# Shaping a nanobody against ribosomal protein uS19

The target, uS19, is a protein of the small ribosomal subunit.

Target sequence: MARKEFKYRGLTLEALQKLSVEEFISLAGSRTRRSLIRGMKGRRATFLKRSRKDPKTVLRTHCRDMIVLPEFIGRTFAIYNGKEFVSVKILPDMIGMYFGELSPTRKRVMHTAPGKGATRASKFISLK

Starting nanobody: EVQLVESGGGLVKPGGSLRLSCAASGFTFSVTPMAWFRQAPGKEREFVSAINNGVKTHYADSVKGRFTISRDNAKNSLYLQMNSLRAEDTAVYYCAALLIFLGGRVSEDNVEYWGQGTLVTVSS

Here is the predicted structure of the unmutated complex.
């Protein structure tokens, strides 16, 4: 059970799920904004289309540079890690992360792996 | 199997009103921005209005104040309320699903799916 209310840049989960991609881009930091602009022309656009066409399917994707959008929360995606597809359920604290961060390459993460400065929701280990 | 089906077109006198509907299926409507375009005889298809997955909207200058775009995510439906209709509003009106909506005029290049169109004729 979550012990504290999820917030992203001051917004609740309900508010975030109502944002368009553009509104999210405006809210996100410069790194995320640059990546979203670049990605919406290619493989990221293709994945976004697929995700909306097949809302219940666990989609396989190589698009490790896709950004976790609020519309993805609660979905499961199979994200390629260089060797295999790893199934990942999207949680609210993953918003703004890259898919590649959620499906690390086959090197193991140490148990005490450092968290980033935790101004954003992040996890120390990948979820299955 | 994506379908966008427009309805509500017809013949109406100048100054009249008409409400268009678009029923959507085959994709997640509630997170998808939507738009209306129209094509008058002998002209290129032009942008009319767009709405994000909520309440943010944009209108072409020619229809501002007369047309209102809205959506009902529970019914997977997009609407266009057209008031104070003029002869120049005569066109086939198309429902369109967008990948993203940047808050302004929408290019046809950003349209992922098109409806079949519904004819609106404004004539005496």
């Amino acid at each position: 059970m979550a012990r504290k209310e999820f917030k992203y840049r001051g917004l609740t989960l309900e508010a975030l799920q109502k944002l368009s991609v553009e509104e999210f881009i405006s809210l996100a930091g410069s790194r995320t904004r640059r990546s979203l602009i670049r990605g919406m022309k290619g493989r990221r656009a293709t994945f976004l289309k697929r995700s909306r066409k097949d809302p219940k399917t666990v989609l396989r994707t190589h698009c490790r540079d896709m950004i976790v959008l609020p519309e993805f929360i609660g979905r499961t995606f199979a994200i390629y890690n260089g060797k295999e597809f790893v199934s990942v359920k999207i949680l609210p604290d993953m918003i703004g992360m890259y898919f590649g961060e959620l499906s690390p390459t086959r090197k193991r993460v140490m148990h005490t792996a450092p968290g980033k400065g935790a101004t954003r929701a992040s996890k120390f280990i990948s979820l299955k | 199997e994506v379908q966008l089906v427009e309805s509500g077109g017809g013949l109406v006198k100048p100054g009249g009103s008409l409400r268009l509907s678009c029923a959507a299926s085959g994709f997640t409507f509630s997170v998808t921005p939507m738009a209306w375009f129209r094509q008058a005889p002998g002209k290129e298809r032009e942008f009319v209005s767009a709405i994000n997955n909520g309440v943010k909207t944009h209108y072409a200058d020619s229809v501002k104040g007369r047309f209102t775009i809205s959506r009902d995510n529970a019914k997977n439906s997009l609407y266009l309320q057209m008031n104070s209709l003029r002869a120049e509003d005569t066109a086939v009106y198309y429902c369109a699903a967008l990948l993203i909506f940047l808050g302004g005029r929408v290019s046809e290049d950003n349209v992922e799916y098109w409806g079949q169109g519904t004819l609106v004729t404004v004539s005496s």

The site is largely helical, combining nonpolar target residues (V21, M40, A45, L48) with basic ones (K49, R52, K53) and polar or acidic ones (S20, E22, E23). Numbering is sequential along each chain and follows no antibody scheme. All structures and binding effects here, however plausible, are computed rather than measured.

Each trial edits the template, the best nanobody so far.

## 1. N53I

In CDR2, N53 rests on target S20 and hydrogen-bonds to its backbone. N53I greatly underperforms the template in prediction. No reliable pose emerges; isoleucine's inability to form that side-chain bond may contribute.

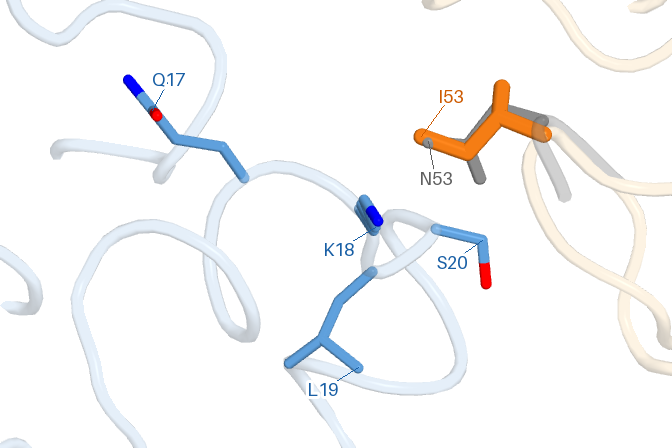
N53I overlaid on the template pose near target S20, with the old side chain gray, the new orange and target residues blue. Only one of the repeated predictions is pictured each time, with dashes for its possible hydrogen bonds; only those that persist from model to model count as bonds in the text.

## 2. V31H+K56H

V31 in CDR1 lies against target R52 and E71, while K56 in CDR2 has no stable contact. Given both edits, predicted binding drops. The binder cannot be placed confidently, and neither edit can be blamed alone.

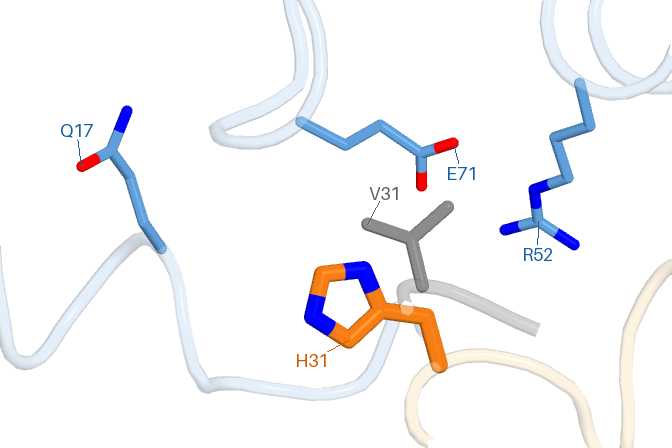
V31H with target Q17, R52 and E71.

## 3. V31I+L102R

V31 touches target R52 and E71, and L102 in CDR3 grazes target E22. The pair seems to hurt modelled binding badly. No dependable pose shows whether added bulk or charge is responsible.

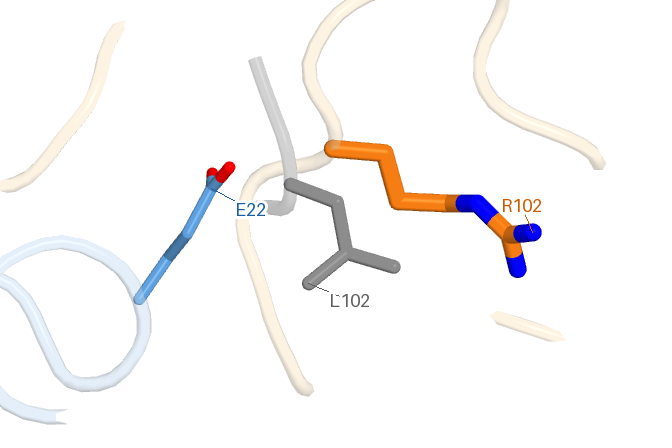
L102R overlaid on the template pose near target E22.

## 4. V31N

V31, against target R52 and E71, now changes alone. For predicted binding, V31N is strongly detrimental. The pose is uncertain, but asparagine is close to valine in size, suggesting that nonpolar character or shape matters here.

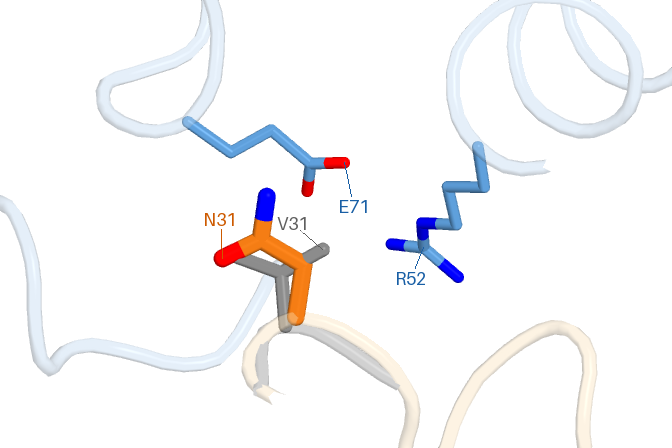
V31N overlaid on the template pose near target R52 and E71.

## 5. L99E

L99 in CDR3 nestles against target A45 and L48, and its backbone hydrogen-bonds to target R52. With L99E introduced, expected affinity falls sharply. No convincing pose remains, plausibly because burying a carboxylate against nonpolar residues is costly.

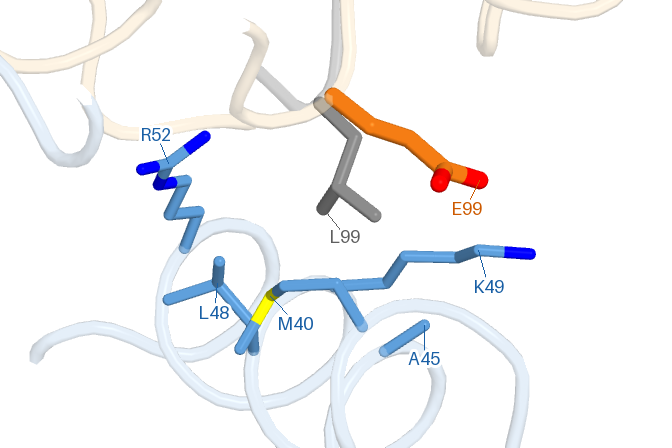
L99E overlaid on the template pose near target M40, A45 and L48.

## 6. E112Q

E112 in CDR3 lies against target K49 and forms a salt bridge with it. The model suggests that E112Q leaves affinity higher than before. Q112 keeps the packing without the bridge, so this ion pair may not repay the cost of stripping water from glutamate. E112Q enters the template.

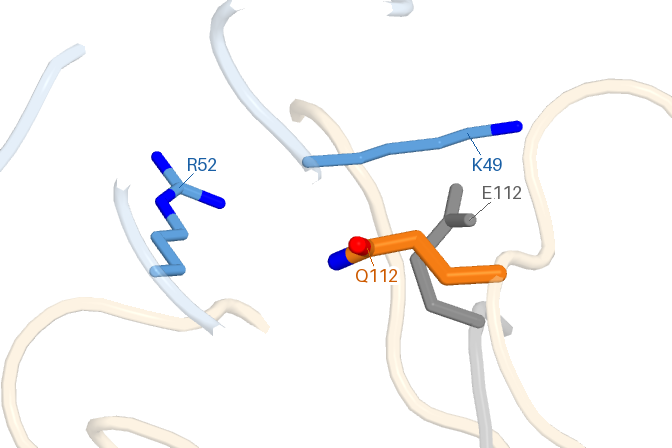
E112Q with target K49 and R52.

## 7. V31Y+I100Y

V31 meets target R52 and E71; I100 in CDR3 meets target V21 and M40. In prediction, the pair underperforms the template. Y100 adds contact with target E22 and a hydrogen bond to the target L36 backbone, but Y31 has no steady partner. The binder shifts, perhaps to accommodate the rings, and its T28 loses its hydrogen bonds to target R52.

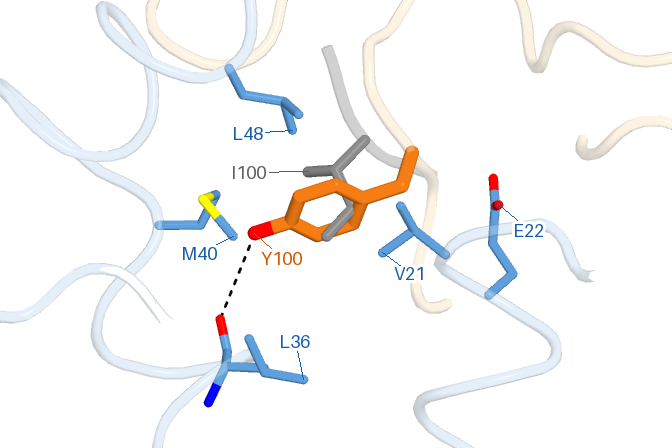
I100Y with target V21, E22, L36 and M40.

## 8. G54N+Q112M

G54 in CDR2 has no lasting contact, and Q112 rests on target K49. Given these edits, computed binding rises. M112 lies against target K49 and R52, binder Y113 gains contact with that lysine, and N54 remains unengaged. Methionine plausibly suits the hydrocarbon stems of these basic residues, although its effect is not isolated. Both edits are kept.

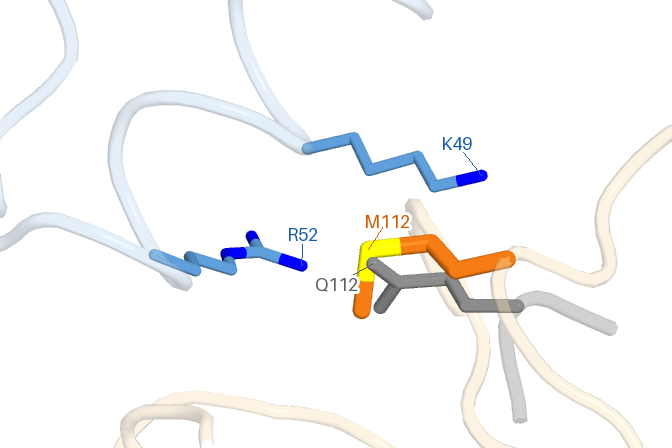
Q112M with target K49 and R52.

## 9. T32I+N53D

T32 in CDR1 brushes target R52, and N53 sits on target S20. Together the edits seem to hurt predicted binding severely. With no trustworthy pose, contacts cannot explain the loss.

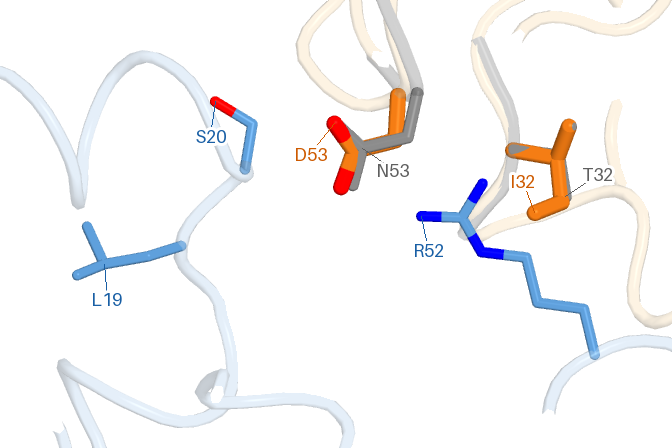
T32I+N53D overlaid on the template pose near target S20 and R52.

## 10. F27E+Y113V

F27 in CDR1 skims target R52 and K53, while Y113 in CDR3 leans on target K49. For modelled binding, the pair is highly detrimental. Placement becomes uncertain; removing the aromatic rings might weaken the loops' own support.

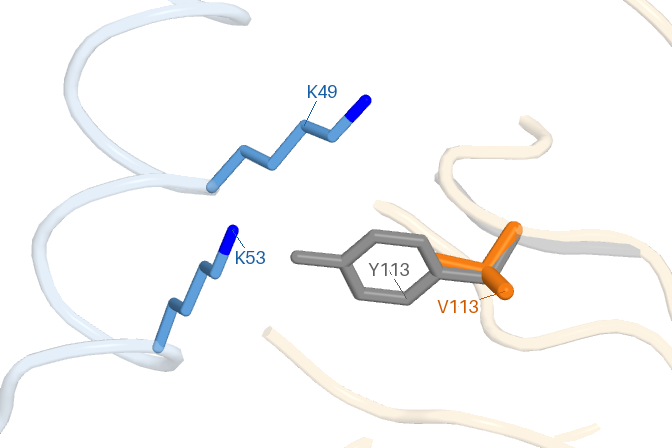
Y113V overlaid on the template pose near target K49 and K53.

## 11. T32N+N110D

T32 lightly touches target R52, and N110 in CDR3 has no regular partner. With both edits introduced, predicted affinity falls steeply. No reliable pose is found, leaving the cause open.

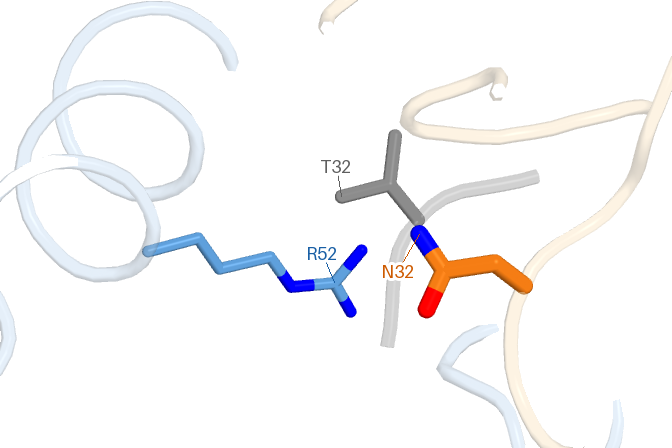
T32N with target R52.

## 12. T28N+V31I

T28 in CDR1 hydrogen-bonds to the target R52 backbone through both backbone and side chain; V31 contacts target R52 and E71. The model puts the pair's affinity far below the template's. The binder shifts: I31 moves to target L19 and S20, N28 disengages, and binder L98 loses its backbone bond to target R52. Both variants containing I31 fare badly, hinting that even slight extra bulk fits poorly.

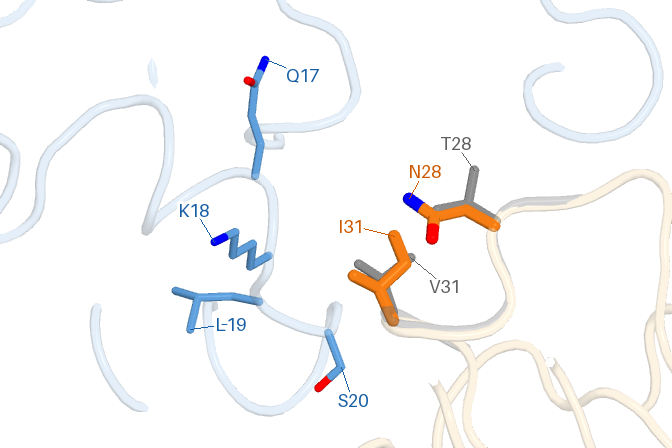
T28N+V31I near target L19 and S20, with the old binder overlaid on the new pose.

## 13. G26L+P33T

In CDR1, G26 grazes target K53 and P33 grazes target R52. The pair is predicted to underperform the template by a wide margin. The pose is unresolved; since glycine and proline shape backbones, altered loop geometry is a possible cause.

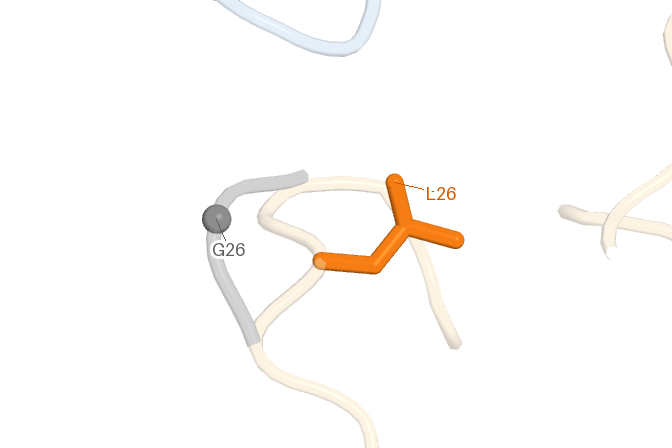
G26L overlaid on the template pose, with no target residue near enough to draw.

## 14. T32F

T32 makes only glancing contact with target R52. Given T32F, predicted binding drops sharply. F32 still only brushes that arginine, while the binder shifts, gaining backbone bonds to target K49 but losing those between its T28 and target R52. A large ring here seems to disturb the seating of CDR1.

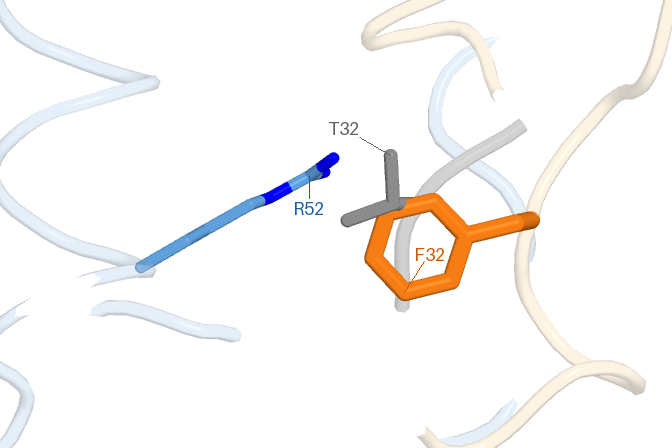
T32F with target R52.

## 15. T28N+V55G

T28 hydrogen-bonds to the target R52 backbone, and V55 in CDR2 has no persistent contact. The pair seems to help modelled binding. N28 keeps the backbone-to-backbone bond and lies against target R52 and P55. Binder N54 now hydrogen-bonds to target E23 and the target K18 backbone, perhaps because the neighbouring glycine frees the loop. T28N is thus tolerated beside V31, casting further suspicion on V31I in trial 12. Both edits are carried forward.

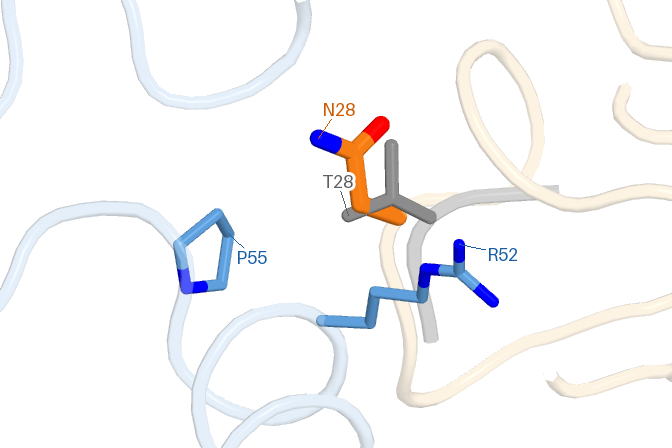
T28N with target R52 and P55.

## 16. G103P+Y113E

In CDR3, G103 just reaches target E22, and Y113 rests on target K49. For predicted binding, the pair is beneficial. P103 presses against target E22, which gains hydrogen bonds from binder N52 and H58, as N52 gives up its bond to target S20. E113 has no steady contact, but binder L99 now reaches target K49. Proline may stiffen the loop, though neither edit is tested alone. Both join the template.

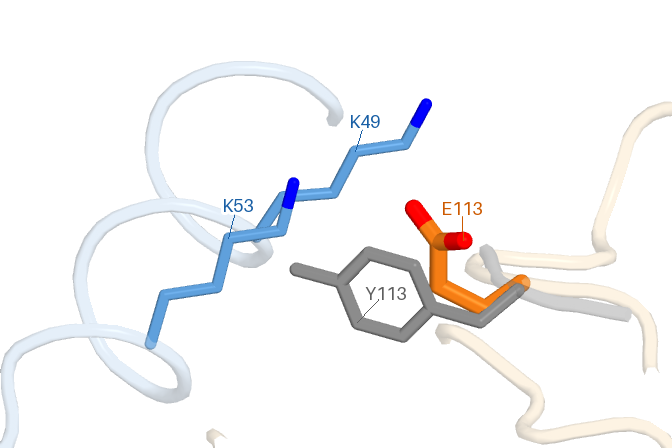
Y113E with target K49 and K53.

## 17. I100L+M112E

I100 contacts target V21 and M40, and M112 contacts target K49 and R52. With these edits introduced, computed affinity falls greatly. L100 adds target L48, and binder E112 and E113 both form salt bridges with target K49, but position 112 loses target R52. As in trial 6, glutamate seems a poor substitute for neutral packing, although I100L may share the blame.

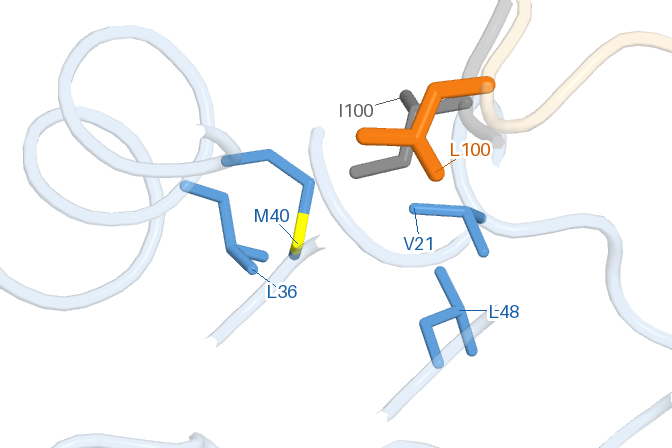
I100L with target V21, M40 and L48.

## What the target wants

The best design comes from trial 16 and carries T28N+G54N+V55G+G103P+E112M+Y113E. It is predicted to bind far better than the starting nanobody, with a confidently modelled interface.

Final sequence: EVQLVESGGGLVKPGGSLRLSCAASGFNFSVTPMAWFRQAPGKEREFVSAINNNGKTHYADSVKGRFTISRDNAKNSLYLQMNSLRAEDTAVYYCAALLIFLPGRVSEDNVMEWGQGTLVTVSS

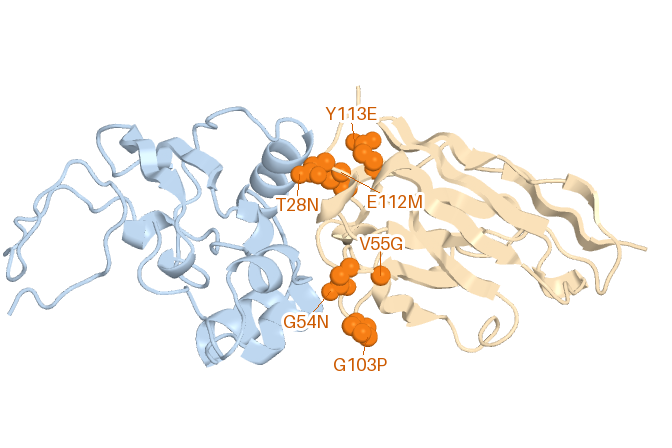
The final complex, with the target pale blue, the binder pale orange and side chains changed from the start as orange spheres.

The predictions favor a binder that holds target R52 through backbone hydrogen bonds from positions 28, 98 and 99, with compact V31 and T32 alongside. They favor aliphatic side chains at binder 99 and 100 against the target's nonpolar patch, and a neutral one such as methionine at 112 along target K49 and R52. In CDR2 they favor polar residues: N53 on target S20, N54 bonding to target E23, and N52, K56 and H58 engaging target E22, where binder P103 also rests.

They disfavor glutamate at binder 99 or 112, bulk at 32, and replacement of V31 or N53. New salt bridges alone do not ensure better predicted binding, and every shifted pose that breaks the bonds between binder position 28 and target R52 fares worse.